Side-chain replacements in a nanobody designed against FlaD

The target is FlaD, a Fla cluster protein from an unclassified Halorubrum; the chain used here may be one domain of it. The site is mostly helical, centred on the stretch from the target's proline-led turn through to its C-terminal region, with neighbouring helices and loops contributing.

Target sequence: MSPDTRRDDGDRRSLEGAARSAAFTELLQRQRGSRGSVGGGDDGRPYLPAVPAAPNAEHEIGEWLGSLVDVGGHFRTRDALAYYAEVGWIAPDVADALGRRLPGFDAPEDDRPFTPADHRLSLVSVVRLAAYTADRR

Starting nanobody sequence: QVQLVESGGGLVQAGGTLKLSCAASGSISSLVALAWYRQAPGKQRELVASIFSDDRTIYADSVKGRFTISKDNAENTLYLRMNSLKPEDTAVYYCKAVRIPDLRLYQYWGQGTQVTVSS

Folding the sequences together gives this model.
Amino acid sequence: MSPDTRRDDGDRRSLEGAARSAAFTELLQRQRGSRGSVGGGDDGRPYLPAVPAAPNAEHEIGEWLGSLVDVGGHFRTRDALAYYAEVGWIAPDVADALGRRLPGFDAPEDDRPFTPADHRLSLVSVVRLAAYTADRR
Amino acid sequence: QVQLVESGGGLVQAGGTLKLSCAASGSISSLVALAWYRQAPGKQRELVASIFSDDRTIYADSVKGRFTISKDNAENTLYLRMNSLKPEDTAVYYCKAVRIPDLRLYQYWGQGTQVTVSS
């Protein structure tokens, strides 16, 4: 596949290789350096400041974490959650809470590094979960 | 940049039906989320409904069963069908779009359309 790699909208290079490649880390760090985030607050981050309490949100969390573990296994998933907190997709307390749920999912027979497409699905999940908590802005 | 223009607001009697539209300046199939929010005088803006790229939806409890969010990718338009309207639904309704190019979240808002429900 791509050295993106493979790139999404043509602005950035796509990522490939290990779950935490230098290129992926650099891409996430660039998000903090430009005005690309206009959320419900002044700086817009973190996008998900708390674990939502709504019943349907628990189902969404289970689906999201399950899909991550199915792809990358427990270690890569925990590592990804930490990076999402570092770049402000989720609050640090959210990353810790979600990380504590990971042992409840079965490890896959085979796992692989996350791709930019996998992380895009995580950001979609973050956007969905944030909708349950956005009412107070 | 995505430009959003709402239409379809107006005055309606309680129990009535209204359909809001939000026309987007570009393809909505590339948007990760589209949503309707509303703000009544003296209140904070609140989520009404969201629809995501995979067609999953979220509704505020106050509108479940009465309102339906939908989109038409061919027409690049988001809709909100509001049935059984109540005076409490009176508000300015806003369209919101979310894009995530290069794993970066961008949000765009329309100018709003007034919905007034008389008793």

Residues are numbered sequentially along each chain, not by an antibody scheme. At the start, the nanobody's CDR3 lies against target Leu27, Tyr47, Trp89 and the helix from His119 to Val127. Its CDR2 sits further along, around target Arg128, Ala131 and Tyr132, and reaches across to Glu60 and Glu63.

All structures here are models, and every effect on binding is a computed judgement of the interface, not a measurement. Each trial changes the best design so far, called the reference, and is compared with it.

1. Methionine in place of Ile58, in CDR2, is predicted to be harmless but no improvement. Both side chains rest against target Ala131 and Tyr132, so the flexible thioether seems to cover this patch about as well as the branched hydrocarbon. Elsewhere, binder Arg104 picks up a salt bridge to target Asp42, with no net benefit. The starting design remains the reference.

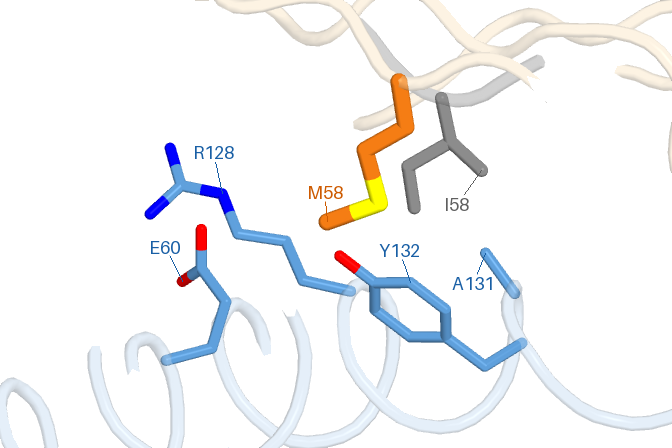
Methionine (new, orange) in place of Ile58 (old, gray), with target Glu60, Arg128, Ala131 and Tyr132 in blue. Each close-up shows one of several predicted models, with close polar atoms joined by dashes; the text follows the consensus of the predictions, so the two can differ.

2. Glutamine in place of Leu105, in CDR3, gives a large predicted loss. The leucine lies against the ring of target Tyr47, whereas the variant cannot be placed on the target with confidence, so there are no new contacts to read. A polar amide is probably a poor substitute where a hydrocarbon meets an aromatic surface. Leu105 stays.

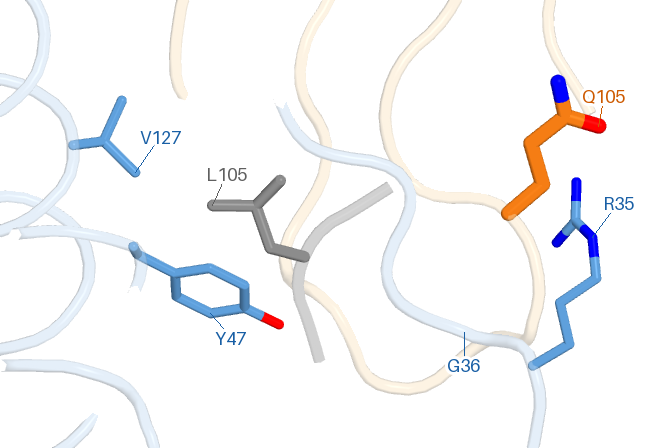
Glutamine in place of Leu105, with the variant laid onto the earlier design's pose, near target Arg35, Gly36, Tyr47 and Val127.

3. With lysine in place of Asp102, in CDR3, the modelled interaction is essentially unchanged. The aspartate only grazes target Gln31, and the lysine brings its positive charge close to target Arg30. That pairing might be repulsive, but a long, mobile side chain at the margin can presumably accommodate it. The replacement is not kept.

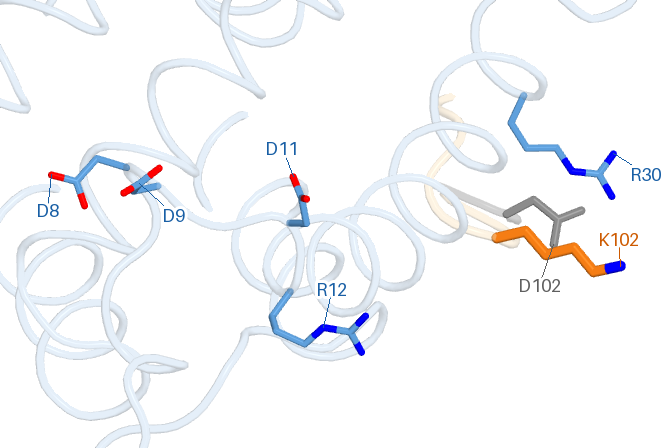
Lysine in place of Asp102, with target Asp8, Asp9, Asp11, Arg12 and Arg30.

4. Leucine in place of Arg104, in CDR3, is predicted to boost binding. The arginine leans on target Ser34 and hydrogen-bonds to it; the leucine rests against target Gln31 instead. Its neighbours also make new contacts, binder Ile100 with target Val124 and binder Leu105 with target Leu123. Closer seating of the loop on the helix seems to be worth more than the lost hydrogen bond. This design becomes the reference.

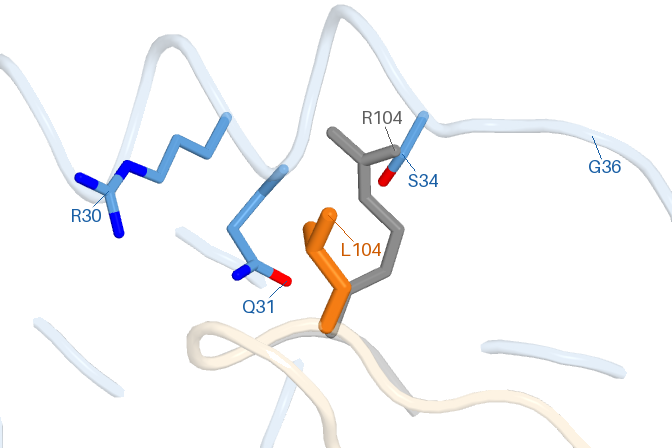
Leucine in place of Arg104, with target Arg30, Gln31, Ser34 and Gly36.

5. Phenylalanine in place of Leu105 makes the modelled interaction weaker. The leucine now touches both Tyr47 and Leu123 of the target. The ring keeps Tyr47 but trades Leu123 for Val127, and binder Leu103 comes away from target Leu27. Further off, binder Phe52 reaches target Ala131, while binder Arg45 approaches the like-charged target Arg137. Being hydrophobic is apparently not enough, and the ring may be too bulky for the loop to sit as before. Leu105 is retained.

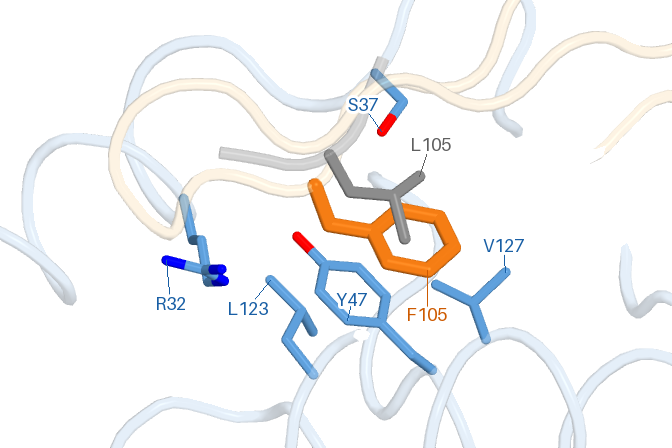
Phenylalanine in place of Leu105, with target Arg32, Ser37, Tyr47, Leu123 and Val127.

6. Isoleucine in place of Leu105 brings neither a predicted gain nor a loss. It preserves the contacts with target Tyr47 and Leu123, and its backbone hydrogen-bonds to target Gln31. The pose shifts, however: binder Ile100 leaves target Val124, and binder Leu103 loses both target Leu27 and its own backbone hydrogen bond to Gln31. An aliphatic side chain of leucine's size seems to meet the main need here. The reference stands.

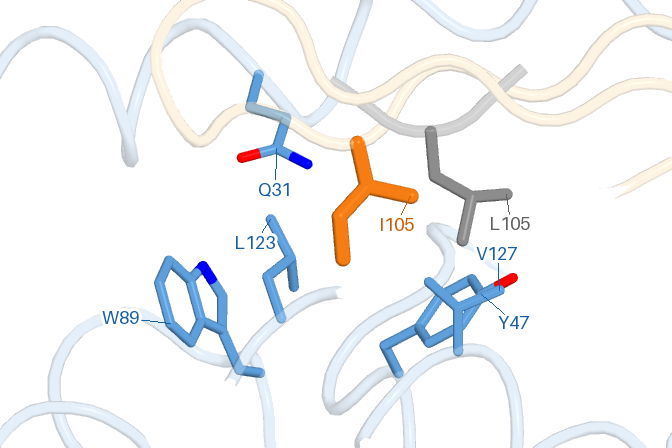
Isoleucine in place of Leu105, with target Gln31, Tyr47, Trp89, Leu123 and Val127.

7. Tyrosine in place of Arg56, in CDR2, is expected neither to help nor to hurt. The arginine forms salt bridges with target Glu60 and Glu63 but sits close to the positive charge of target Arg128. The tyrosine gives up the bridges, lies against Arg128 and hydrogen-bonds to target Tyr132, while binder Val32, in CDR1, loses touch with target Val127. These look like comparable ways of serving a surface of mixed charge. Arg56 stays.

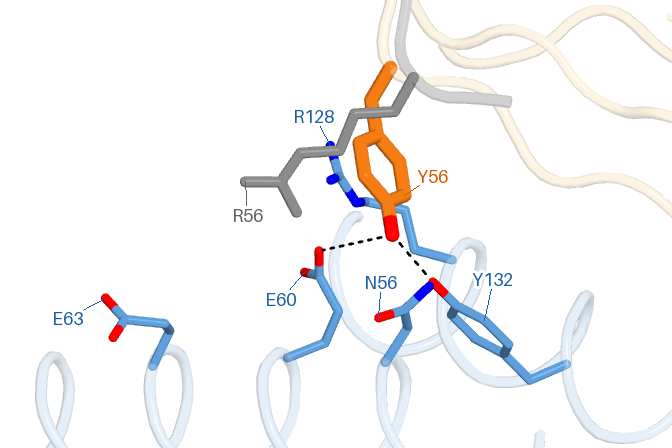
Tyrosine in place of Arg56, with target Asn56, Glu60, Glu63, Arg128 and Tyr132.

8. Arginine in place of Phe52, in CDR2, is predicted to be harmful. The phenylalanine rests against target Arg128. The arginine does too, and adds a salt bridge to target Glu60, but it puts one positive charge beside another. Binder Asp54 loses its salt bridge to Arg128, and binder Arg56 is no longer near that residue. The new ion pair probably cannot repay the disturbance around Arg128, so Phe52 is kept.

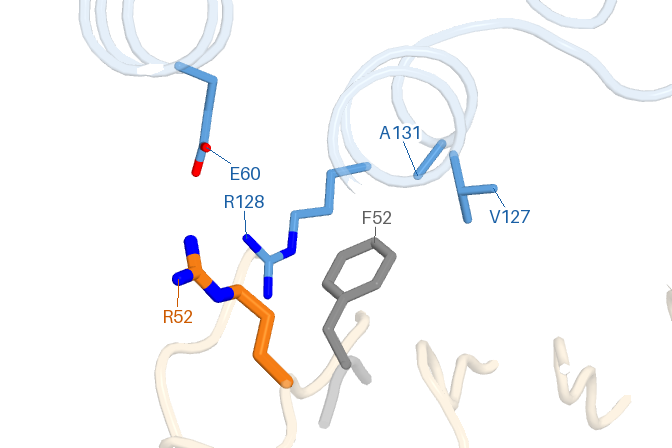
Arginine in place of Phe52, with target Glu60, Val127, Arg128 and Ala131.

9. Aspartate in place of Ser53, in CDR2, leaves predicted binding about where it was. An acid near target Arg128 looks attractive, but the aspartate, like the serine, only brushes it and forms no salt bridge. Binder Val32 loses its contacts with target Val124 and Val127 at no evident net cost. The reference is unchanged.

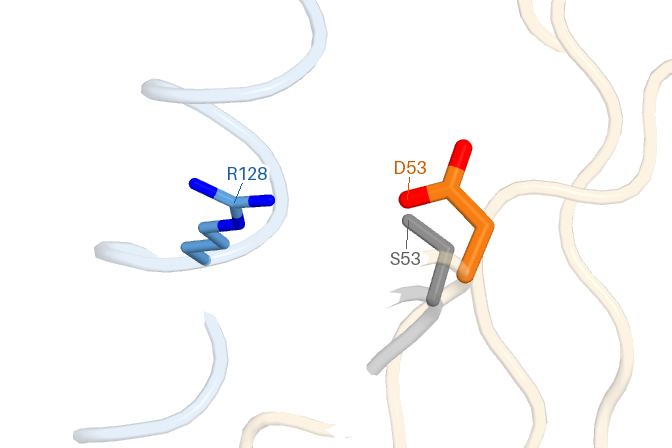
Aspartate in place of Ser53, with target Arg128.

10. Leucine in place of Arg99, in CDR3, has no appreciable effect on the modelled interaction. Neither side chain makes a lasting contact with the target, and the only difference is that binder Val32 slips off target Val127. With no surface to cover, the added hydrophobic group presumably has little to contribute. Arg99 remains.

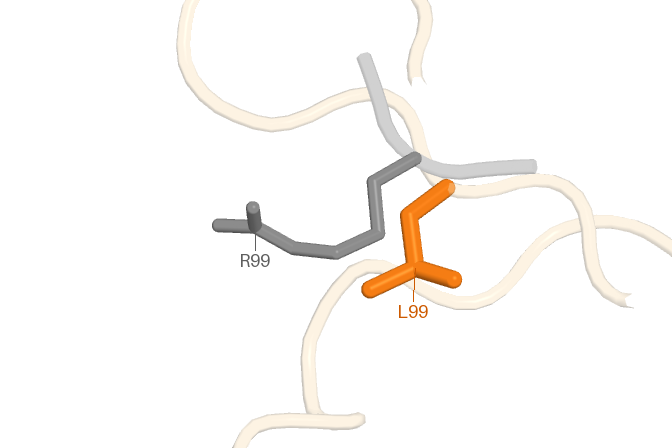
Leucine in place of Arg99, with no target residue close enough to be drawn.

11. Proline in place of Leu104 is predicted to diminish binding. Where the leucine sits against target Gln31, the proline only skims Gln31 and Ser34. The pose shifts, and over in CDR2, binder Arg56 loses its salt bridge to target Glu63. Proline has less reach and restricts the backbone, either of which could undo the seating that leucine allows. Leu104 stays.

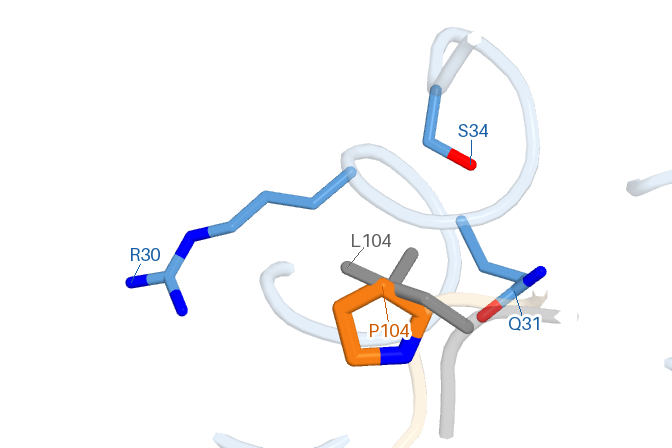
Proline in place of Leu104, with target Arg30, Gln31 and Ser34.

12. Serine in place of Asp102 is predicted to be harmless, though it gains nothing. In the present reference the aspartate has no persistent target contact, and the serine has none either. Together with the lysine result, this suggests that the negative charge is dispensable. The replacement is not carried forward.

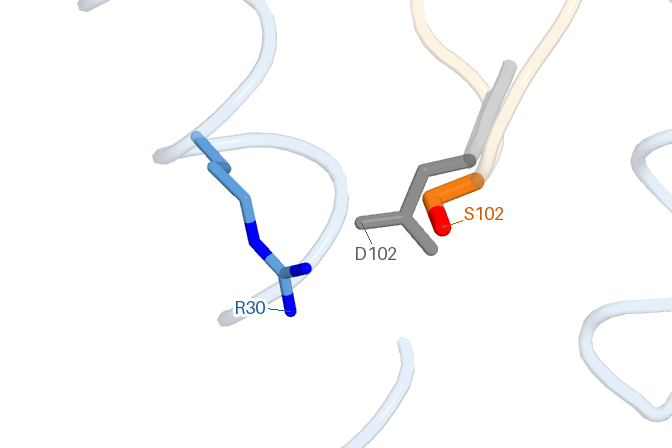
Serine in place of Asp102, with target Arg30.

13. Leucine in place of Ile100, in CDR3, gives a predicted loss. The isoleucine spans target Arg120, Leu123 and Val124. The leucine keeps Arg120 and Leu123 and adds a backbone hydrogen bond to Arg120, but it misses Val124, and binder Val32 loses target Val127. Since the side chains are isomers, shape is the likely cause: branching next to the backbone seems to fit this part of the helix better. Ile100 is retained.

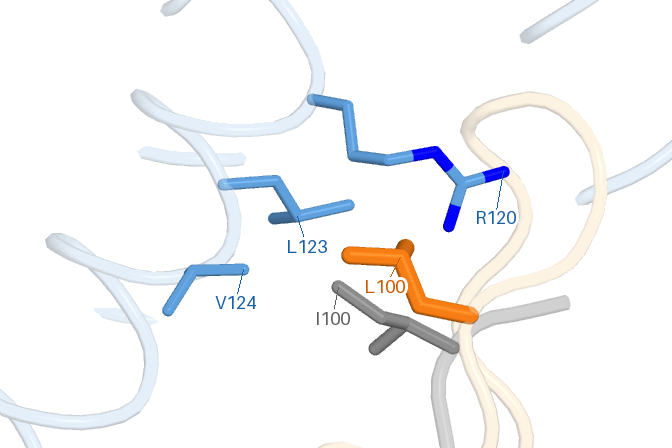
Leucine in place of Ile100, with target Arg120, Leu123 and Val124.

14. With glutamate in place of Ile58, the modelled interaction gets weaker. The isoleucine's nonpolar contact with target Tyr132 gives way to a hydrogen bond, and the carboxylate ends up near target Glu60. Lost packing and charge repulsion probably both count, which fits the tolerance of uncharged, hydrophobic methionine here. The reference keeps Ile58.

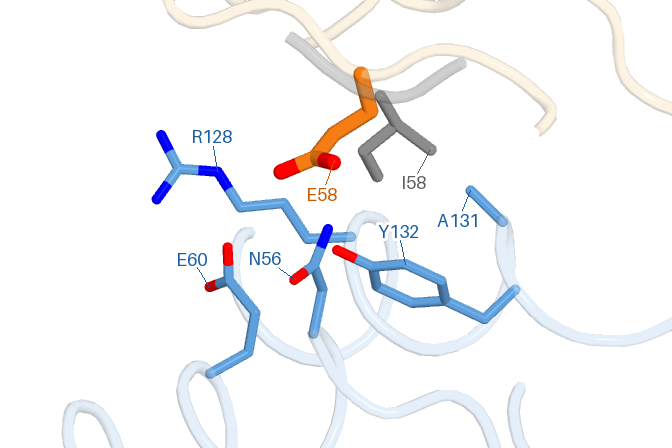
Glutamate in place of Ile58, with target Asn56, Glu60, Arg128, Ala131 and Tyr132.

15. Isoleucine in place of Asp102 is expected to hurt. It rests against target Arg30, where the aspartate makes no stable contact, so the contacts alone do not explain the result. As lysine and serine are both tolerated, one possibility is that this loop position prefers a polar side chain to a branched hydrophobic one. Asp102 stays.

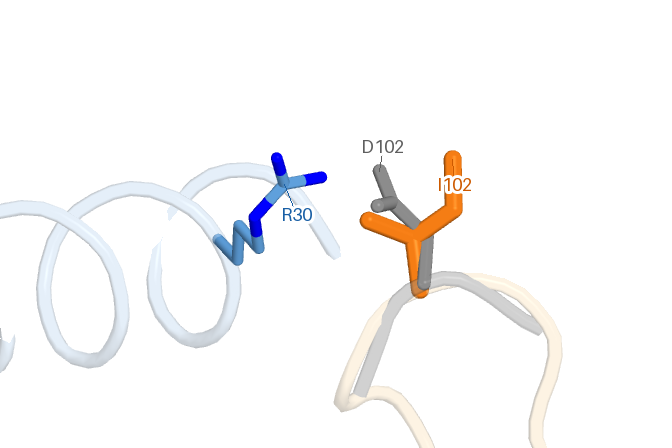
Isoleucine in place of Asp102, with target Arg30.

16. Leucine in place of Pro101, in CDR3, makes the modelled interaction stronger. Neither residue is in steady contact with the target, so the effect appears indirect. Binder Leu105 now also reaches target Val127, while binder Val32 gives up target Val124 and Val127. Removing the proline's backbone constraint may let CDR3 settle more favourably, although the contacts do not establish this. This design becomes the reference.

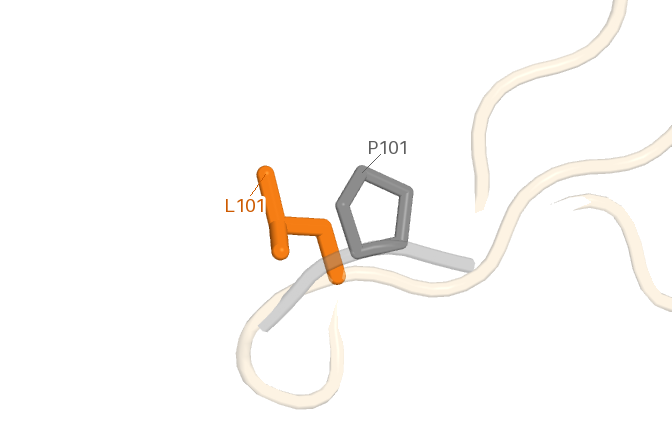
Leucine in place of Pro101, with no target residue close enough to be drawn.

17. Isoleucine in place of Leu105, now alongside Leu101, again leaves the modelled interaction about the same. The leucine touches target Tyr47, Leu123 and Val127. The isoleucine keeps Tyr47 and Leu123, drops Val127 and forms a backbone-to-backbone hydrogen bond with target Ser37. As before, the isomer seems an adequate substitute without being a better one, and Leu105 stays.

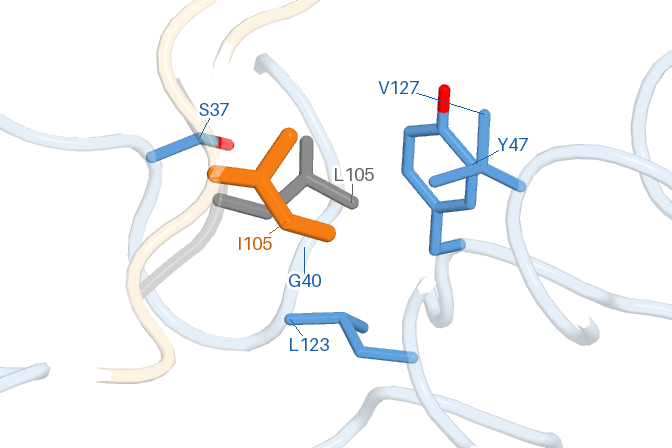
Isoleucine in place of Leu105, with target Ser37, Gly40, Tyr47, Leu123 and Val127.

The best design overall carries leucine in place of both Pro101 and Arg104. It is predicted to bind better than the starting nanobody, and its interface is modelled with confidence.

Final nanobody sequence: QVQLVESGGGLVQAGGTLKLSCAASGSISSLVALAWYRQAPGKQRELVASIFSDDRTIYADSVKGRFTISKDNAENTLYLRMNSLKPEDTAVYYCKAVRILDLLLYQYWGQGTQVTVSS

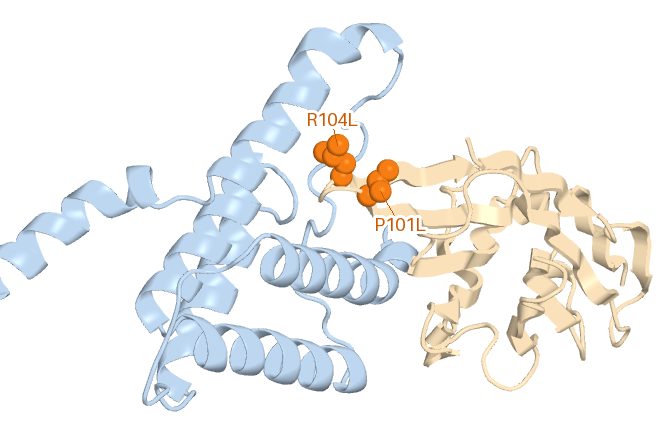
The whole final complex, with the target in pale blue, the binder in pale orange and the side chains that differ from the start, Leu101 and Leu104, as orange spheres.

For this target, the predictions favour a CDR3 that presents well-fitted aliphatic side chains. Binder position 100 does better with isoleucine than leucine against target Arg120, Leu123 and Val124. Position 104 prefers leucine, against target Gln31, to arginine or proline. Position 105 takes leucine or isoleucine against target Tyr47 and Leu123; phenylalanine is worse and glutamine far worse. Binder Leu103, among target Leu27, Trp89, Pro116, His119 and Arg120, and binder Val98, on target Val127, complete this surface, though neither is varied. Away from direct contact, leucine is favoured over proline at 101, and 102 is best left polar.

In CDR2, the predictions favour keeping Phe52 against target Arg128, with Asp54 as that arginine's salt-bridge partner. Position 58 suits isoleucine or methionine beside target Tyr132, and position 56 accepts arginine or tyrosine. The replacements to avoid here are a positive charge at 52, next to target Arg128, and a negative one at 58, next to target Glu60. Across the site, a new hydrogen bond or salt bridge is no assurance of a predicted gain, particularly when it comes at the expense of nonpolar fit.